Engineer: The target is shikimate kinase from Sphingomonadales: MAENAASPRPAGENAPNRSPDRSIALVGLMGAGKSTVGQKLAAKLALPFVDADTEIERAARLDIPSLFERYGEAAFRDCERRVIARLAGGPVQVIATGGGAFVDEATRRLLLARCHVLWLDAPVERLAARVGRRGGRPLLDGRDTIEALESLAAARTRYYAEAHIRIDASEDRDETVARILAALPSGLD

The starting design is a 66-residue minibinder: MTEFQREFLGMPPERQIAVPLDWADRIADYVAAGDERAERIRRYLRPGLRYALRRYREERARERAR

Predicted complex (target, then binder):
Amino acid sequence: MAENAASPRPAGENAPNRSPDRSIALVGLMGAGKSTVGQKLAAKLALPFVDADTEIERAARLDIPSLFERYGEAAFRDCERRVIARLAGGPVQVIATGGGAFVDEATRRLLLARCHVLWLDAPVERLAARVGRRGGRPLLDGRDTIEALESLAAARTRYYAEAHIRIDASEDRDETVARILAALPSGLD
Amino acid sequence: MTEFQREFLGMPPERQIAVPLDWADRIADYVAAGDERAERIRRYLRPGLRYALRRYREERARERAR
């Protein structure tokens, strides 16, 4: 009986991939914890973390409200599209996106093609409460904040629902990170 | 007056709400860091957001009356 077993049987056949092979993009409404959860997640995965809004401000050399004031929404969205395209085409990393980024069709298609897209989802009352706890004076009082977030959720949920994975972000940040880690298609053994 | 102001007033109410609200976390970060720009920017955005929310409420009320 002849045997031709020169194959690299243990090394090449079932070696699991221990790291994400794509960037992780976090989408969702304000107050969902995209930046805080993103930082914690990146630390757990030993990946870089980037905040797209920070990168937009760096590229424009202006804060975002000033960019809108001087050049309008179209210029901001164009800058946002270009920045997110650069981040998604860069090294594997965790990317926090602004609340409106995934509404843009070109950005949404790019992120879905190049990243694991996670929707951090929580009830608007929870989002409003988290926004109200931040330092300084809020833009709106509590009831107006809830109503404004309801308006945004009604307009945007159909886009966030296109994400690859919905993550229940209603609990604390560490629980949200644990849920992400359990849901990722890691392929580790 | 400004190009942004003209553009903003022409938006549907849900976009008028969306634009300033998407930056609320960013503004809160500036305030927490003691950045003096935050108060200027908040003063600029708050009236527009209140106007947009009022328009949104009015449009919803008209839709229900139909």

Analyst: All structures and binding outcomes discussed here are computed predictions, not measurements.

Engineer: The first trial makes E7D in the binder. Would you expect stronger or weaker binding?

Analyst: Neither; the prediction is comparable. D7, in helix 1, hydrogen-bonds to the backbone of target E73, but the start has no reliable pose to compare. The start remains the working design.

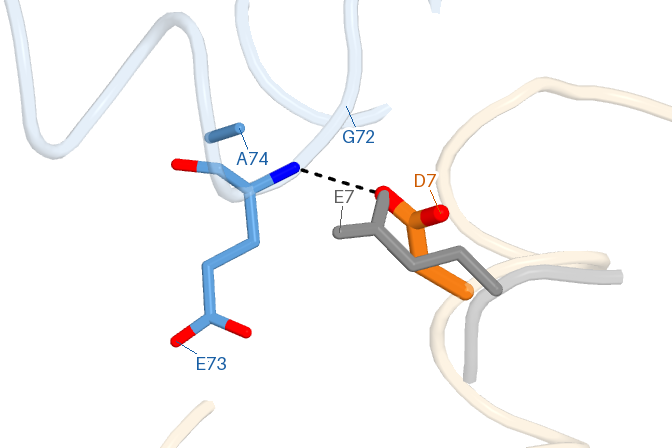
E7D near target G72, E73 and A74, with the old side chain gray, the new one orange and target residues blue. Here and below, any dashes link polar atoms that lie close in one sampled model; the text counts only contacts that most of the models share.

Engineer: Would R50Y, in helix 3, be predicted to bind better or worse?

Analyst: Worse. An aromatic ring replaces a positive charge, but neither version docks convincingly, so contacts cannot explain it.

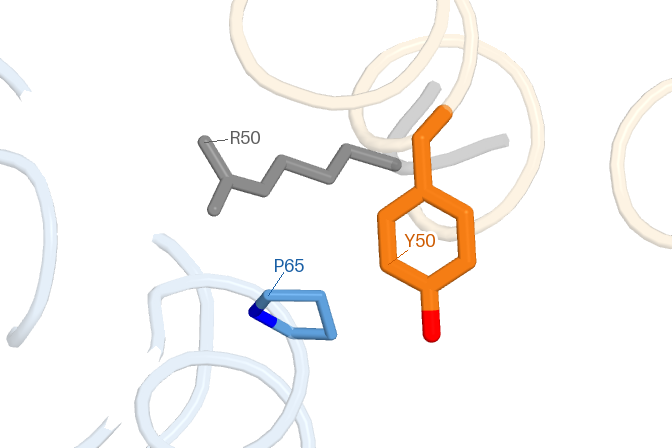
R50Y near target P65, with the old binder laid onto the new pose.

Engineer: Does F4R with L53G enhance predicted affinity?

Analyst: No, it diminishes it. Helices 1 and 3 each lose a hydrophobic side chain, and glycine tends to loosen helices. Either could matter, but the pose remains uncertain.

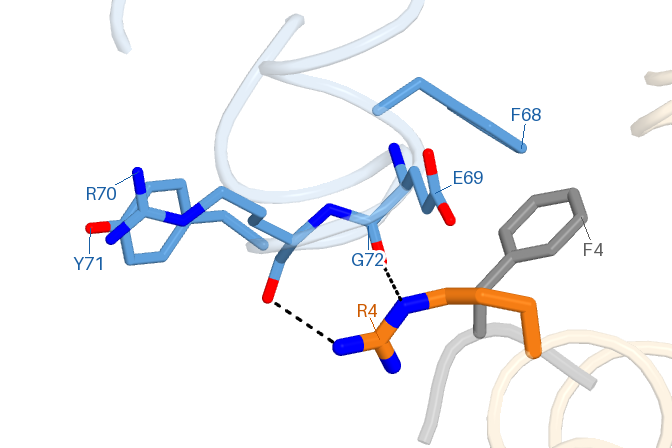
F4R near target F68 through G72.

Engineer: With M11H and Y56Q, is modelled binding stronger or weaker?

Analyst: Weaker. A loop methionine and a helix 3 tyrosine give way to more polar residues. Without a dependable pose, the cause is unclear.

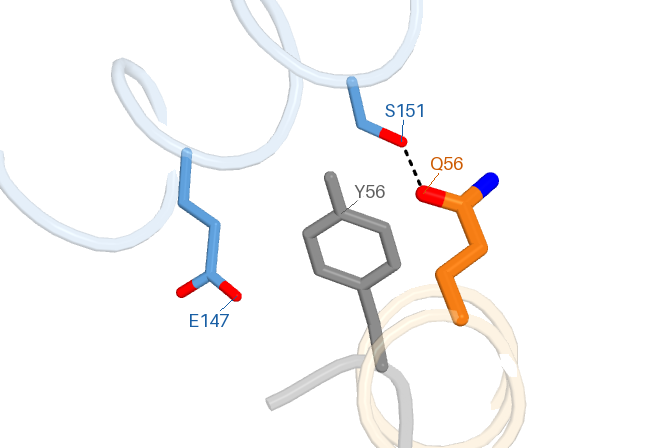
Y56Q near target E147 and S151.

Engineer: Would you expect E14Q with E59Q to bind better or worse?

Analyst: About the same. Helices 2 and 3 each shed a negative charge, and the binder's placement stays unresolved.

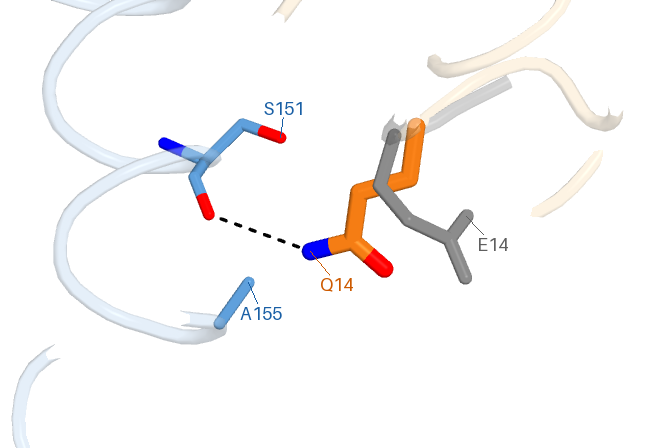
E14Q near target S151 and A155.

Engineer: Does D25E with R42M enhance computed affinity?

Analyst: Yes, greatly, and a defined pose emerges. In helix 2, the longer E25 lies against target M30 and forms a salt bridge with target R134. In helix 3, M42 meets target L139. Extra reach and a hydrophobic partner for leucine may both help, though their effects cannot be separated. Both substitutions enter the working design.

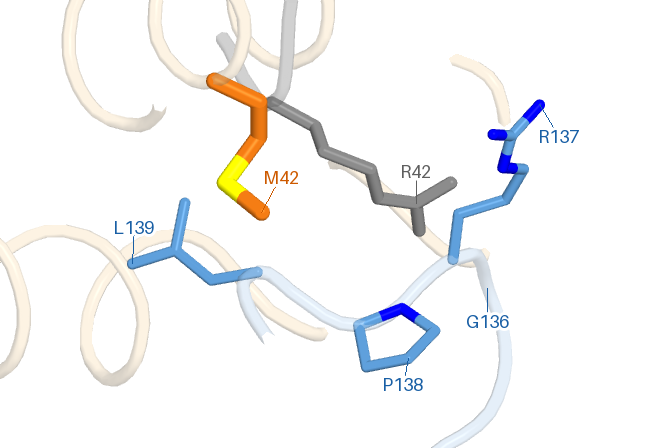
R42M near target G136 through L139.

Engineer: If A18V and D22E are added, is predicted binding stronger or weaker?

Analyst: Comparable, so neither is kept. In helix 2, V18 rests on target L152, which alanine only grazed. Binder E22 retains salt bridges to target R77 and R156, and adds packing on M30 and a hydrogen bond to the G100 backbone. However, it approaches negatively charged target E73, and binder A32 leaves target G135, possibly offsetting the gains.

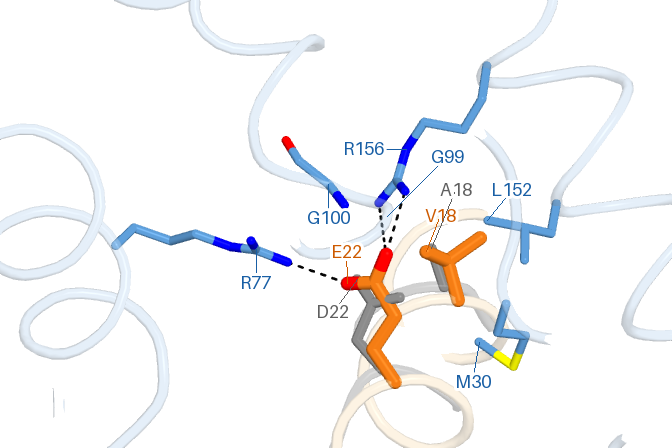
D22E and A18V near target M30, R77, G100, L152 and R156.

Engineer: Would A32E with R37Q bind better or worse in the predictions?

Analyst: About the same, and the pair is set aside. Binder E32, in helix 2, adds a hydrogen bond to the target G135 backbone. In helix 3, Q37 loses arginine's salt bridge to target D63, but keeps the P65 packing and S66 hydrogen bond and gains a hydrogen bond to target E69. Binder D35 now sits near the like charge of target D63.

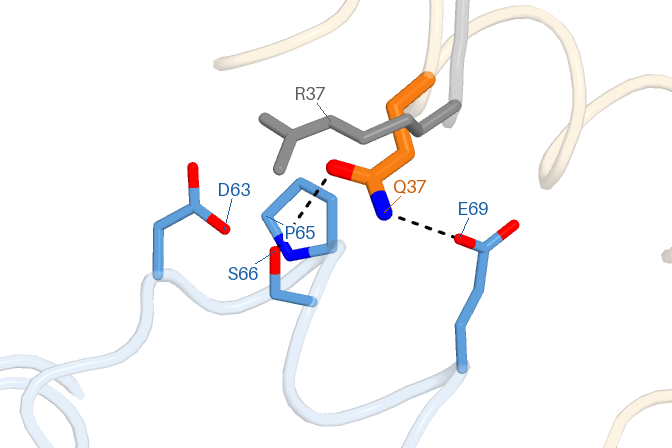
R37Q near target D63, P65, S66 and E69.

Engineer: Does R57N show enhanced predicted affinity?

Analyst: No, comparable. This helix 3 position trades salt bridges with target D144 and E147 for a hydrogen bond to E147, suggesting its charge is dispensable. R57 stays.

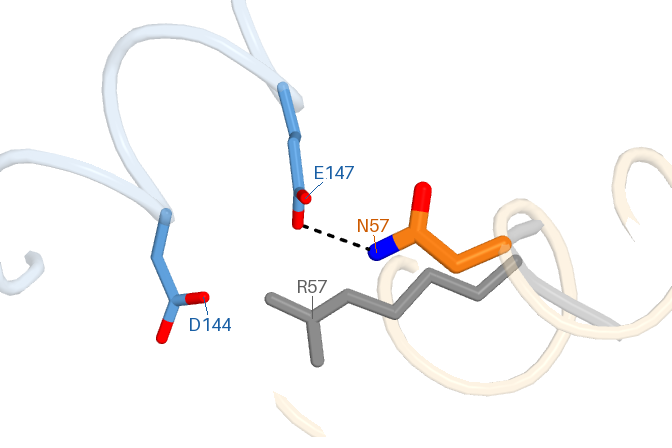
R57N near target D144 and E147.

Engineer: Would you expect E3V to make a stronger or weaker binder?

Analyst: Stronger, by prediction, and V3 joins the working design. In helix 1, it keeps glutamate's contact with target Y71 but not G72. Elsewhere, binder I27 and Y30 settle against target I64, while binder I41 leaves target E69. The benefit may come from that repacking, or from removing an acid near an acidic stretch of the target.

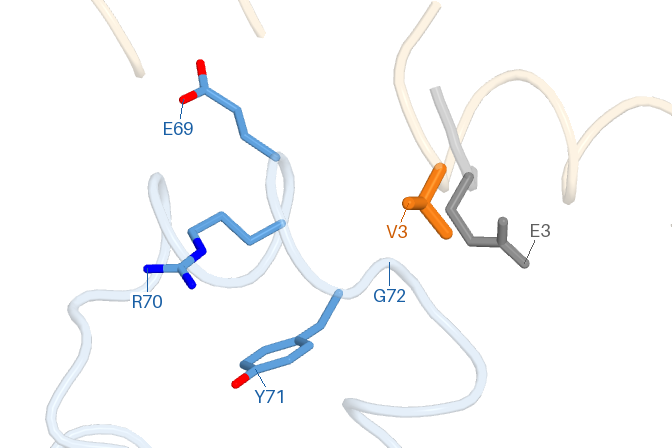
E3V near target E69 through G72.

Engineer: Is E7R predicted to bind better or worse than that working design?

Analyst: Worse. Binder E7 lies against target G72 and E73 and hydrogen-bonds to the backbone of E73 and A74. Arginine bonds to the target Y71 backbone instead, and binder R26 loses its salt bridge to target E73. Since aspartate was tolerated in the starting design, this site may prefer a hydrogen-bond acceptor.

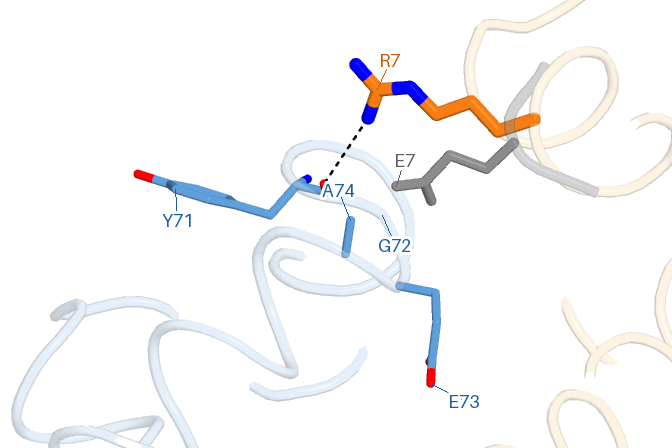
E7R near target Y71 through A74.

Engineer: Does R37L enhance modelled affinity?

Analyst: No, it falls sharply, and the binder no longer has a reliable pose. Leucine cannot reproduce arginine's salt bridge to target D63 or hydrogen bond to S66. Glutamine was tolerated alongside A32E, so hydrogen bonding probably matters more here than charge.

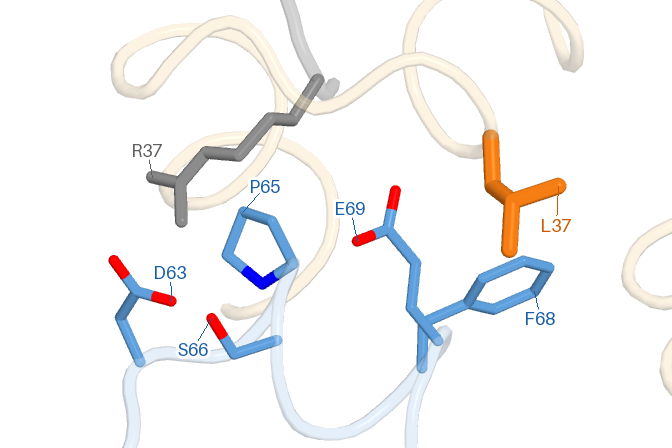
R37L near target D63, P65, S66 and E69, with the variant laid onto the earlier pose.

Engineer: If A24I accompanies R37L, is predicted binding stronger or weaker than the working design's?

Analyst: Much weaker. The binder shifts, with position 24 in helix 2 moving from target L139 to M30 and L37 finding no lasting partner. Binder R15 and R26 lose their salt bridges to target E73, and R26 pairs with target D53 instead. The effect of A24I alone is unknown.

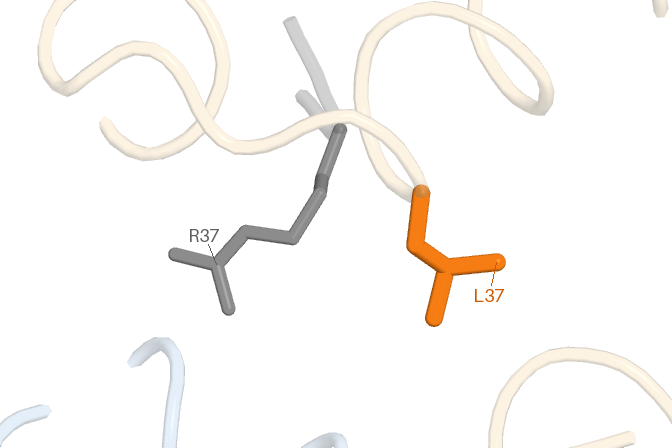
R37L with the old binder laid onto the new pose and no target residue close enough to draw.

Engineer: Would you expect R26K with R37L to bind better or worse?

Analyst: Far worse in the prediction, again with a displaced pose. Binder R26, in helix 2, paired with target E73 and leaned on F76, whereas neither K26 nor L37 holds a contact. R37L alone causes a large drop, so lysine cannot be singled out.

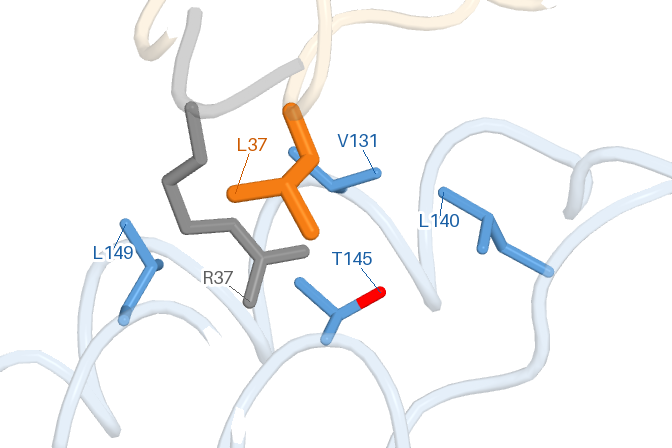
R37L with target V131, L140, T145 and L149, the old binder laid onto the new pose.

Engineer: Does G10Q enhance predicted affinity?

Analyst: No, it is comparable. Neither residue at this helix 1 position consistently touches the target, and glycine stays.

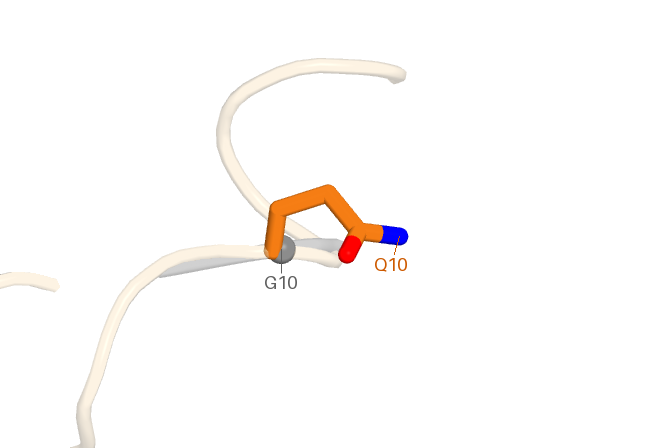
G10Q, with no target residue close enough to draw.

Engineer: With E25D and R40E, is computed binding stronger or weaker?

Analyst: Neither, so they are not adopted. Binder D25 still reaches target M30 and R134, while charge reversal at position 40, in helix 3, removes a salt bridge to target E69. That bridge appears expendable. The tolerance for aspartate also hints that R42M mattered more in the earlier pair, though no trial isolates it.

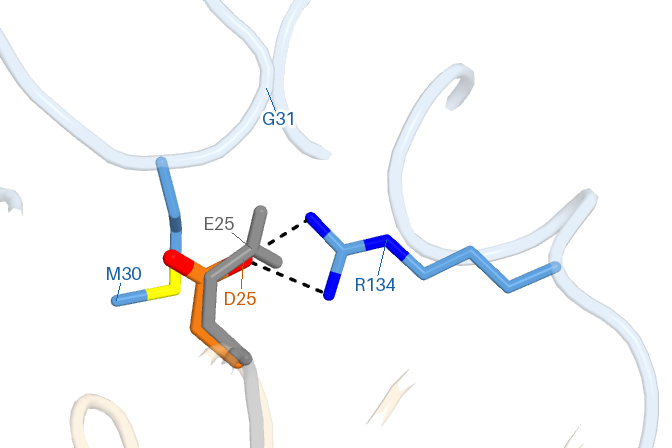
E25D near target M30, G31 and R134.

Engineer: Would F4L be predicted to bind better or worse?

Analyst: Worse. In helix 1, leucine keeps the contact with target F68 and adds G72 and E73. New packing appears elsewhere too, but binder E25 loses its salt bridge to target R134, and binder I27 leaves target I64. The aromatic ring may seat the whole binder better, which would also fit the earlier decline with F4R and L53G.

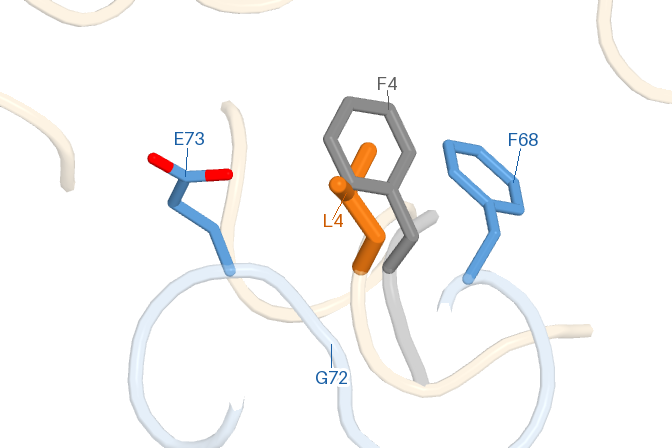
F4L near target F68, G72 and E73.

Engineer: Does Y44F show enhanced affinity in the predictions?

Analyst: No, comparable, and it is not kept. Either ring in helix 3 rests against target F68, so the hydroxyl seems unnecessary. Binder M42 gains contact with target P138 without evident benefit.

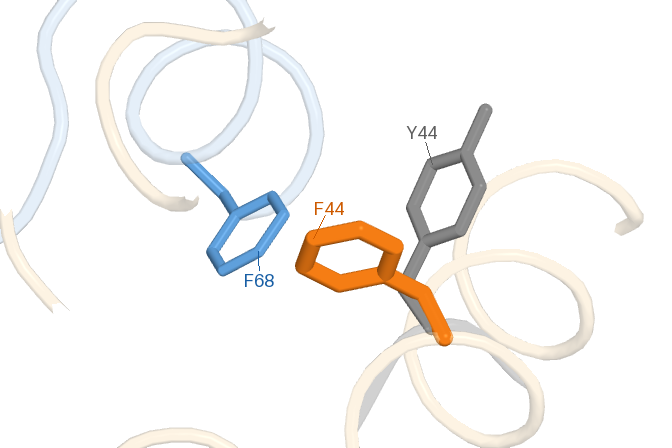
Y44F near target F68.

Engineer: Which design comes out best overall?

Analyst: The one carrying E3V, D25E and R42M, with a confident interface and far better predicted binding than the start: MTVFQREFLGMPPERQIAVPLDWAERIADYVAAGDERAERIMRYLRPGLRYALRRYREERARERAR

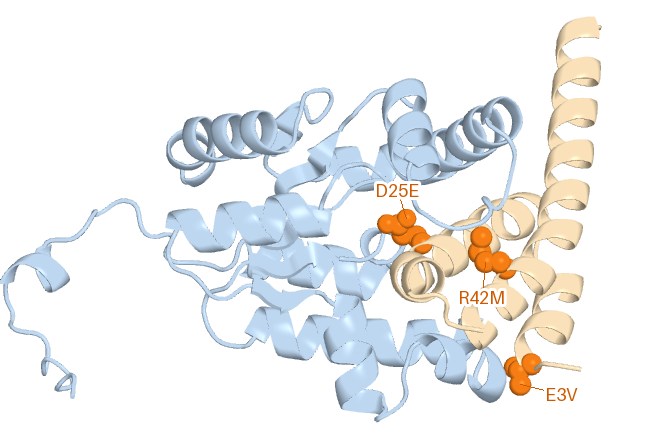
The final complex, with the target pale blue, the binder pale orange and the side chains changed by E3V, D25E and R42M as orange spheres.

Engineer: What does this target want from a binder?

Analyst: The predictions favor hydrophobic packing bordered by polar anchors. Binder F4, W23, I41, Y44 and L45 gather around target F68, binder I27 and Y30 cover target I64, and binder A24, M42 and L49 meet target L139. Among the residues tried, they favor valine at 3, phenylalanine at 4, and methionine at 42 together with an acid at 25 facing target R134.

For anchors, they favor an acid at binder position 7 for the target backbone at E73, and a hydrogen-bonding side chain at 37 for target S66. Binder D22 also pairs with target R77 and R156, and binder R15 and R26 with target E73, though their individual importance is untested. The salt bridges from binder positions 40 and 57 look optional.

The predictions argue against arginine at 7, leucine at 4 and, above all, leucine at 37. Added contacts alone do not assure better predicted binding, particularly when existing ones are lost elsewhere.